The starting design is a 123-residue nanobody set against a helix-turn-helix transcriptional regulator from Bacillota. Its CDR1, CDR2 and part of its framework lie along a helix near the target's N-terminus, while CDR3 follows the loop beyond it. All structures and outcomes here are computed, with nothing measured at the bench.

Target sequence: MTIKKAISQRILQLCQENNITINKLSTISGITQSTLNDIVYGKSKNPTIKTIYYICFGLKIDMKDFFDSEFFQDITDND

Starting nanobody: EVQLLESGGGEVQPGGSLRLSCAASGFTLSDDIMSWYRQAPGKQREWVSTITSEGTTIYAESVKGRFTISRDNAKNTLYLQMSSLRAEDTAVYYCAKDDMNSDNDYIDDSYYWGQGTLVTVKP

Here is the predicted structure of the unmutated complex.
Amino acid sequence: MTIKKAISQRILQLCQENNITINKLSTISGITQSTLNDIVYGKSKNPTIKTIYYICFGLKIDMKDFFDSEFFQDITDND
Amino acid sequence: EVQLLESGGGEVQPGGSLRLSCAASGFTLSDDIMSWYRQAPGKQREWVSTITSEGTTIYAESVKGRFTISRDNAKNTLYLQMSSLRAEDTAVYYCAKDDMNSDNDYIDDSYYWGQGTLVTVKP
């Protein structure tokens, strides 16, 4: 799986675990809904480290915890 | 219109297995992110598993290694194969379709839900 897909799926997983929508994630992270939709449902955007930091801030988790997932253990090529 | 109909629930002994089905109509199941949720008596609904439109599967830690989400695109049907069942798995299991166009803050208020199917694991 690519790093972009792993990030997308981790965000989706965290939203589902916390029972929140992308709209709510946008509010608590300060990232626009269009940016988050592109990351989770869209095709092309590879998020910055800063974007991941703000998502973690909104979710009240450490960046270490964001990457502590099986999704990141079998990364192939970048998009 | 979107309709989801769960089946396959029942009583089972600890360590047993069940396969849940969710027949979907009104949309193509493989085009969407599909999930299973469950709600034990007196508790909030909790996420169990998700399959993405690309076929990637993700699981809650409590069921990982015991449950398998899958789909049959020809039958437009979502499945949850449950094995090594435990008393804490007793719940009503719900099939869910996401709605990324929803303005709601919470998944409970935004997703499309089935009626649920009861799984009882005897103590």

Numbering runs sequentially along each chain, without an antibody scheme. The target's Gln16 sits centrally, hydrogen-bonded to the binder's Ser35, Trp47 and Thr50. To one side, the binder's Ile33 rests on a hydrophobic patch formed by the target's Leu12 and Tyr41. To the other, the CDR3 backbone pairs with that of the target's Asn19 and Thr21. Each new design is made from the current lead and judged against it.

The first change is M100P, at a CDR3 methionine lying against the target's Tyr41. Here is the call: predicted binding is up. Proline keeps the Tyr41 contact, and its ring restricts the backbone, which may hold the loop in a useful shape. This design becomes the current lead.

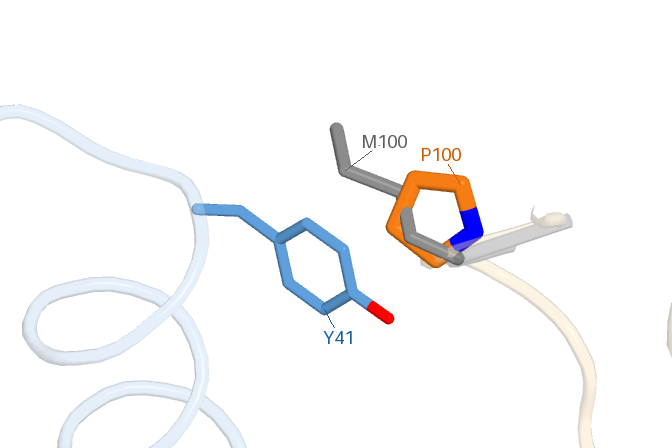
M100P beside the target's Tyr41, with the old side chain gray, the new one orange and target residues blue. Only one of the repeated predictions is pictured each time, with dashes for its possible hydrogen bonds; the discussion ignores those that don't recur across predictions.

P100Q swaps that proline, resting on the target's Tyr41, for glutamine. In the model, this renders the binder far less sticky toward the target. No reliable pose emerges. A flexible, polar side chain plausibly gives up both loop stiffness and a nonpolar surface for the tyrosine ring.

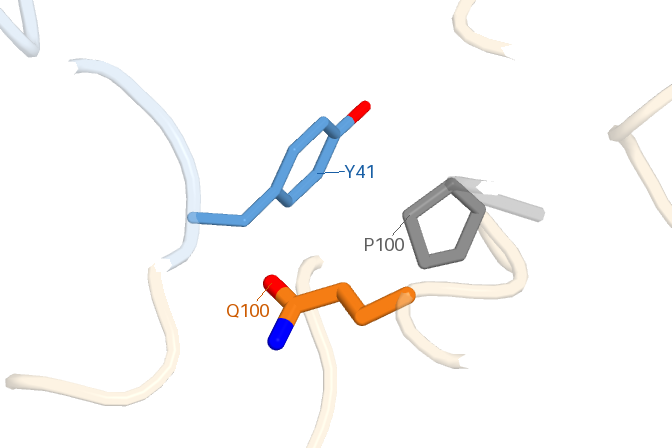
P100Q laid onto the earlier design's pose, with the target's Tyr41.

S110D alters a CDR3 serine that only grazes the target's Thr21. What it produces is much weaker predicted binding. The binder cannot be placed with confidence, so contacts offer no explanation, though another negative charge may be unwelcome in a loop already rich in aspartate.

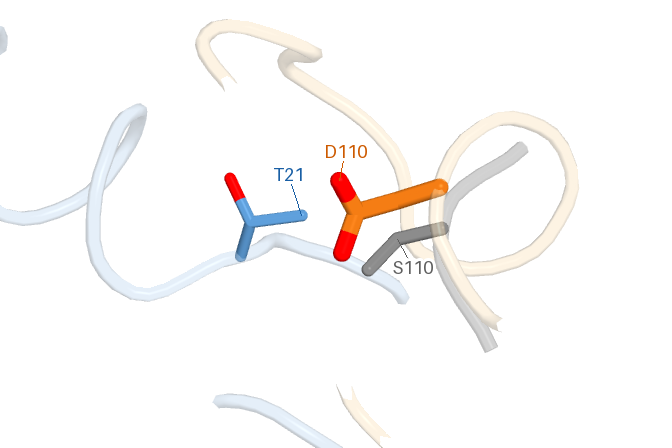
S110D near the target's Thr21.

The next design combines I33M, D98Y and D108F. Ile33 lies on the target's Leu12 and Tyr41, Asp98 brushes that same tyrosine, and Asp108 hydrogen-bonds to the target's Asn19. The call for the trio: computed binding is sharply down. There is no dependable pose. Added bulk or the loss of a polar side chain could be responsible, but no single change can be blamed.

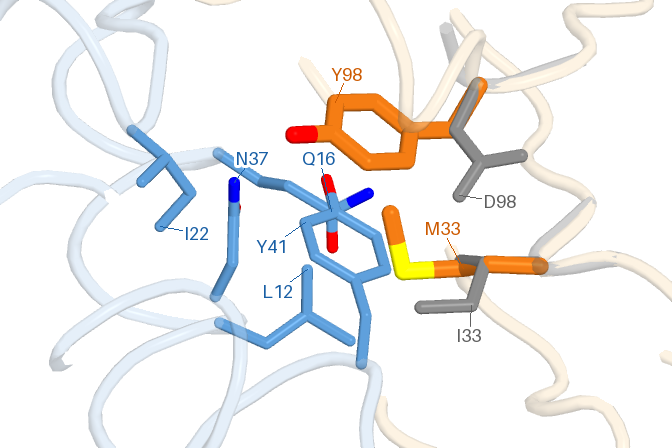
I33M and D98Y laid onto the earlier design's pose, with the target's Leu12, Gln16, Ile22, Asn37 and Tyr41.

D98W changes only the aspartate at the edge of the target's Tyr41. It leaves the binder much less sticky in the prediction. Tryptophan reaches the target's Leu12 and Ile22, and the Pro100 backbone gains a hydrogen bond to the target's Asn37. However, the binder's Tyr106 slips off the target's Asn19, and Ile107 loses both its backbone bond there and its contact with the target's Thr21. Fitting the large ring seems to disturb the rest of CDR3.

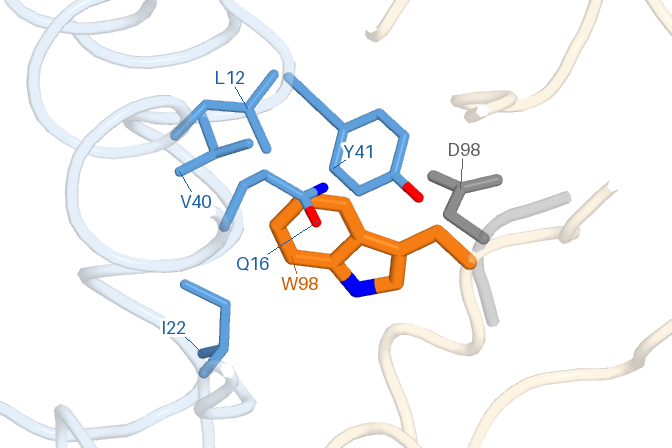
D98W among the target's Leu12, Gln16, Ile22, Val40 and Tyr41.

In CDR2, T56G removes a side chain that hydrogen-bonds to the target's Lys5 and leans on its Gln9. The result is tighter predicted binding. Glycine hardly reaches either residue, so contacts do not explain the gain; perhaps its backbone freedom relaxes the CDR2 turn. The current lead now carries M100P and T56G.

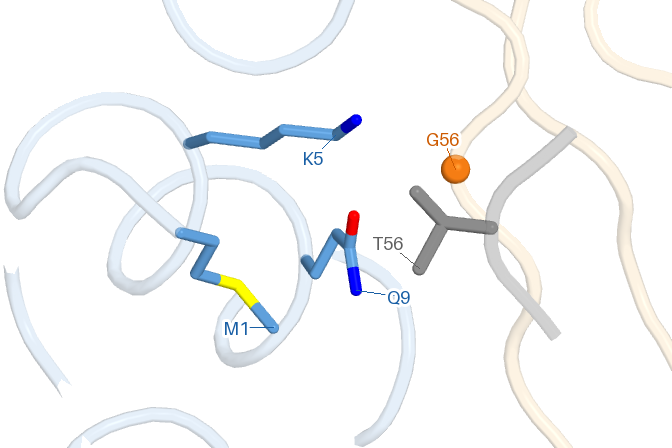
T56G with the target's Met1, Lys5 and Gln9.

E54D, N104S and I107V come together. Glu54 skims the target's Lys5, Tyr41 and Gly42, and the Asn104 backbone bonds to the target's Thr21. Ile107 nestles against the target's Gln16, Asn19, Ile20 and Thr21, pairing backbones with Asn19. Here the call is that predicted binding falls steeply. Asp54 forms a salt bridge with Lys5 and Ser104 keeps the backbone bond, but Val107 retains only its packing against Asn19 and Ile20, and Trp47 leaves the target's Gln13. The looser fit around position 107 may contribute.

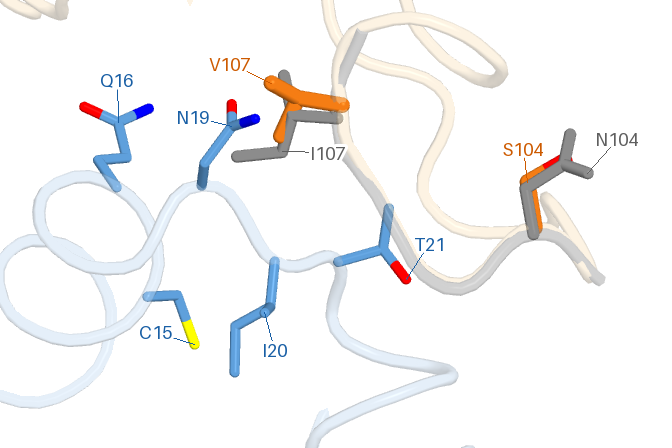
I107V and N104S with the target's Cys15, Gln16, Asn19, Ile20 and Thr21.

P100Q returns on the current lead, where proline touches the target's Tyr41 and bonds through its backbone to the target's Gln33 and Asn37. The modelled binder becomes far less sticky. Glutamine keeps all of those contacts, which suggests that proline's value lies in shaping the loop.

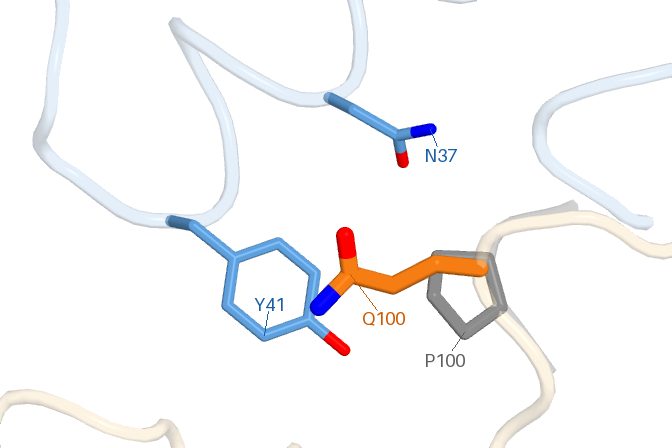
P100Q beside the target's Asn37 and Tyr41.

Another design joins E54D, P100Q and I107V, changing residues that sit by the target's Lys5, Tyr41 and Asn19 loop, respectively. What it produces is much weaker computed binding. No trustworthy pose is found. Losing proline could be enough, given how that change fares alone.

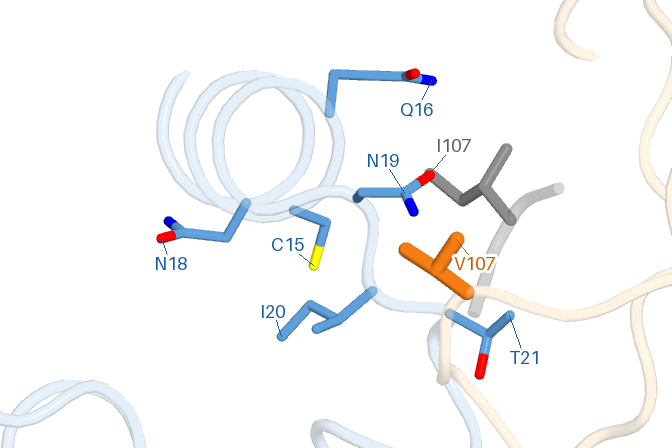
I107V laid onto the earlier design's pose, with the target's Cys15, Gln16 and Asn18 through Thr21.

P100Q and I107V are next combined with Y106D. Pro100 sits on the target's Tyr41, while Tyr106 and Ile107 both lie against the target's Asn19 and Ile20. The call: predicted binding is far down. The binder adopts a different pose, with Gln100 faintly touching the target's Asp74 and Thr76, Asp106 salt-bridged to the target's Lys43, and Val107 without a steady partner. Together, the changes appear to undo CDR3's hold on the original site.

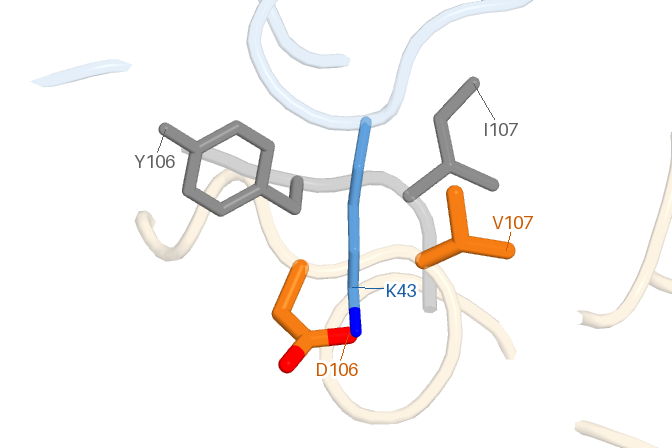
I107V and Y106D with the target's Lys43, the old binder laid onto the new pose.

E54D alone shortens the glutamate that hovers by the target's Lys5, Tyr41 and Gly42. It renders the binder less sticky in the model. Aspartate makes a salt bridge with Lys5, so the contacts leave the loss unexplained. An exposed charge pair often repays little of the cost of shedding water.

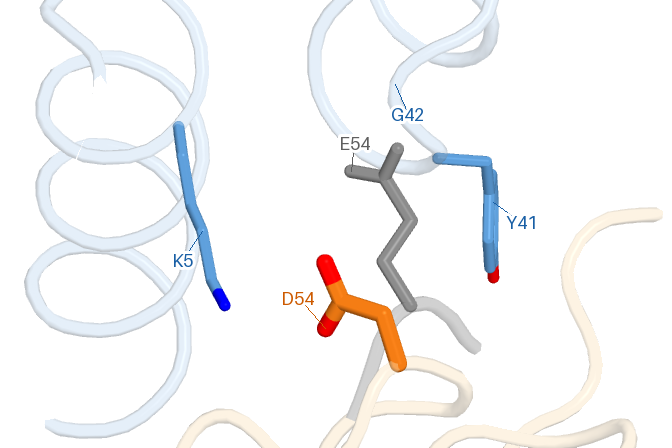
E54D with the target's Lys5, Tyr41 and Gly42.

I107V alone trims a carbon from the side chain tucked against the target's Gln16 and Asn19 through Thr21. The outcome is weaker predicted binding. Valine only skims those residues, the backbone pairing with Asn19 goes, and Trp47 comes off the target's Gln13. Isoleucine's extra reach probably helps seat this stretch of CDR3.

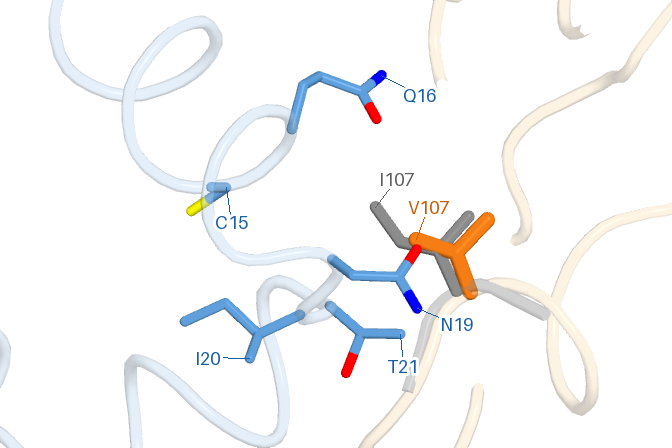
I107V with the target's Cys15, Gln16, Asn19, Ile20 and Thr21.

Y111F removes the hydroxyl from a CDR3 tyrosine that hydrogen-bonds to the target's Gln16. Here is the call: expected binding is down by a wide margin. The model settles on no convincing pose. Phenylalanine cannot make that bond, which may matter because an enclosed glutamine amide needs polar partners.

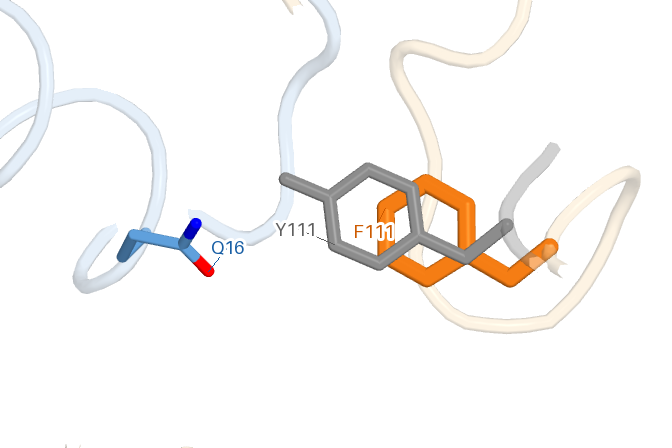
Y111F laid onto the earlier design's pose, with the target's Gln16.

D32I, P100Y and D105T follow as a group. Asp32 has no steady target contact, Pro100 meets the target's Gln33, Asn37 and Tyr41, and Asp105 pairs backbones with the target's Thr21 while salt-bridging to its Lys24. In the prediction, the binder turns far less sticky. Its placement is uncertain, and losing the proline and the salt bridge are both plausible causes.

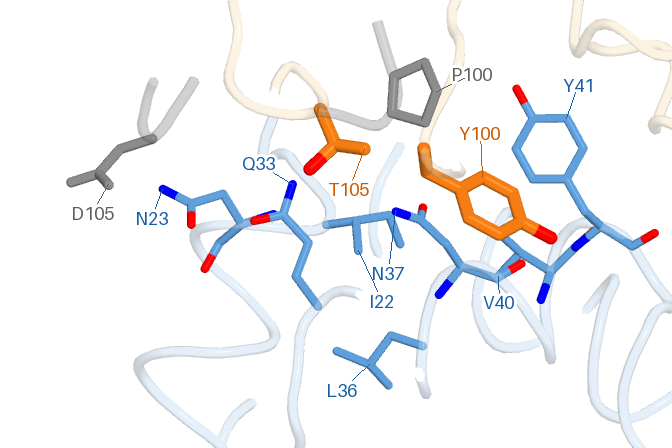
P100Y and D105T laid onto the earlier design's pose, with target residues including Asn23, Gln33, Asn37 and Tyr41.

S102D replaces a serine whose backbone hydrogen-bonds to the target's Gln33. What this produces is much weaker modelled binding. Asp102 finds no lasting contact, Trp47 loses the target's Gln13, and Ile107 loses the target's Thr21. As at position 110, extra charge may distort an already acidic loop.

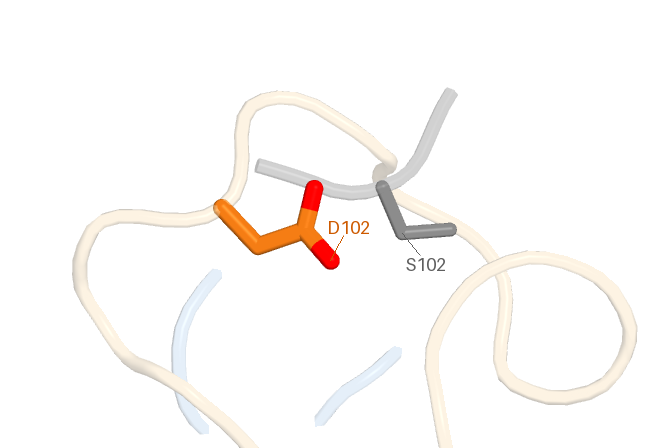
S102D, with the old binder laid onto the new pose.

D98M, N104S and S110G all fall within CDR3. In the current lead, Asp98 hydrogen-bonds to the target's Tyr41, while the target's Thr21 bonds to the Asn104 backbone and lightly touches Ser110. The call for this set: predicted binding is up.

Met98 settles against the target's Ile22 and Tyr41, and Ser104 and Gly110 keep their predecessors' contacts. The binder's Arg45 gains a backbone hydrogen bond to the target's Asn19, although Ile58 loses the target's Leu12 and Ile107 loses its packing against the target's Gln16 and Thr21. A flexible hydrophobic chain may suit this patch where tryptophan is too bulky, but no design isolates methionine's share. All three changes join the current lead.

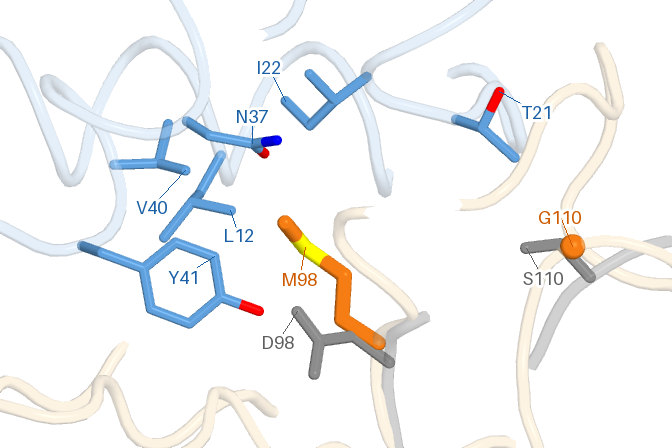
D98M and S110G with the target's Leu12, Thr21, Ile22, Asn37, Val40 and Tyr41.

D103Y puts an aromatic ring on a residue whose backbone bonds to the target's Asn23. It leaves the modelled binder about as sticky as before. Tyrosine keeps the bond, which probably depends little on the side chain. The current lead retains Asp103.

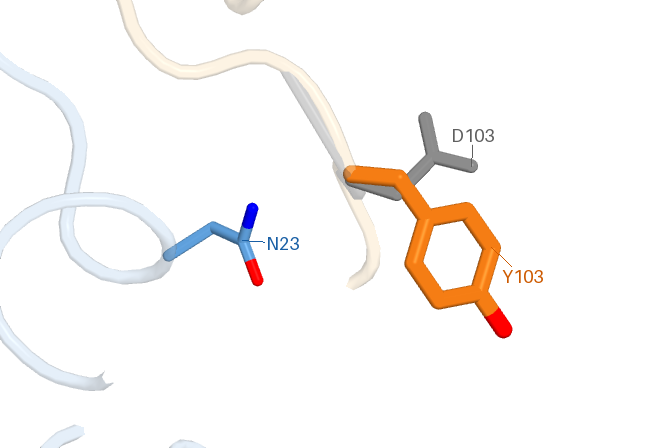
D103Y beside the target's Asn23.

I33W enlarges the CDR1 residue seated on the target's Leu12, Val40 and Tyr41. The result is far weaker predicted binding. With no credible pose to inspect, a likely reading is that tryptophan overfills a space that suits isoleucine.

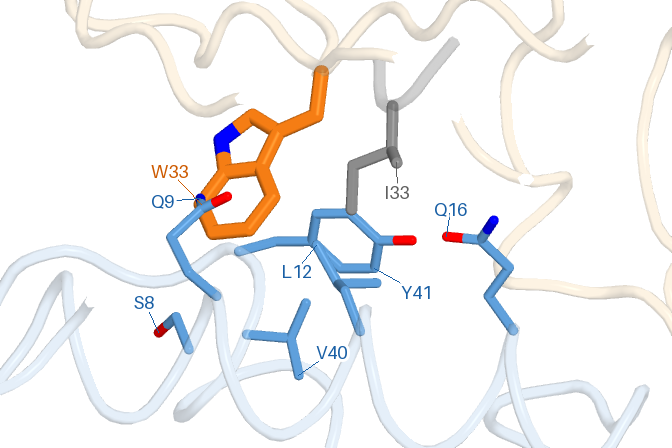
I33W laid onto the earlier design's pose, with target residues including Leu12, Val40 and Tyr41.

T52H, G56H and I58Y bring rings into CDR2. Thr52 grazes the target's Gln9 and Leu12, Gly56 just reaches that glutamine, and Ile58 rests on the target's Gln9, Gln13 and Phe71. Here is the call: computed binding is sharply down. Yet His52 bonds to the target's Val40 backbone, His56 presses on Gln9, Tyr58 keeps isoleucine's contacts and adds a bond to the target's Gln16, and Asp32 bonds to the target's Tyr41. These contacts do not account for the drop, though crowding or the loss of glycine's flexibility might.

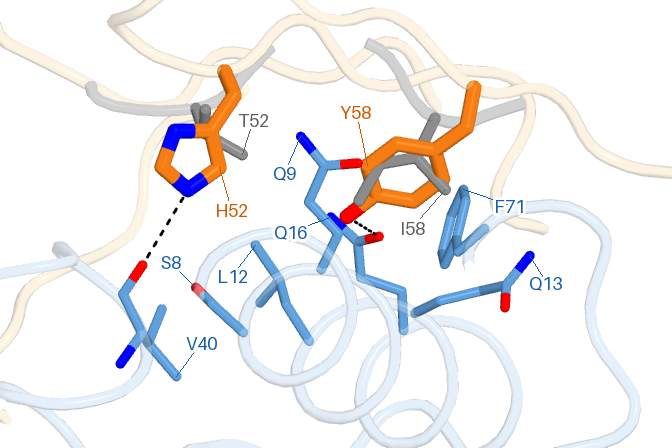
I58Y and T52H with target residues including Gln9, Gln13, Gln16, Val40 and Phe71.

The best design overall carries T56G, D98M, M100P, N104S and S110G, and is predicted to bind far better than the start, with a confidently modelled interface.

Final sequence: EVQLLESGGGEVQPGGSLRLSCAASGFTLSDDIMSWYRQAPGKQREWVSTITSEGGTIYAESVKGRFTISRDNAKNTLYLQMSSLRAEDTAVYYCAKMDPNSDSDYIDDGYYWGQGTLVTVKP

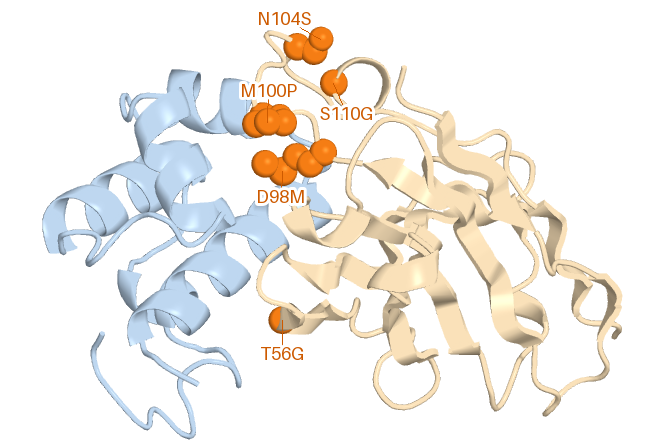
The whole final complex, with the target pale blue, the binder pale orange and side chains that differ from the start as orange spheres.

For this target, the predictions favor medium-sized nonpolar side chains on the patch formed by its Leu12, Ile22, Val40 and Tyr41. The binder supplies Ile33, Met98 and Pro100, with the proline probably also shaping CDR3. The target's Gln16 is best given polar partners: the binder's Ser35 and Thr50 bond to it beside Trp47, and the hydroxyl of Tyr111 is worth keeping. Along the target's Asn19 to Thr21, the models favor backbone pairing with binder residues 105 and 107, with isoleucine preferred over valine at 107. In CDR2 they favor glycine at 56, near Ile58 on the target's helix, and at the rim the binder's Asp105 and Lys64 pair with the target's Lys24 and Glu70.

The predictions argue against tryptophan at binder positions 33 or 98, glutamine at 100, aspartate at 54, 102 or 110, and loading CDR2 with several rings at once. Several designs gain contacts and still fare worse, so a new contact looks less valuable here than keeping the loops seated.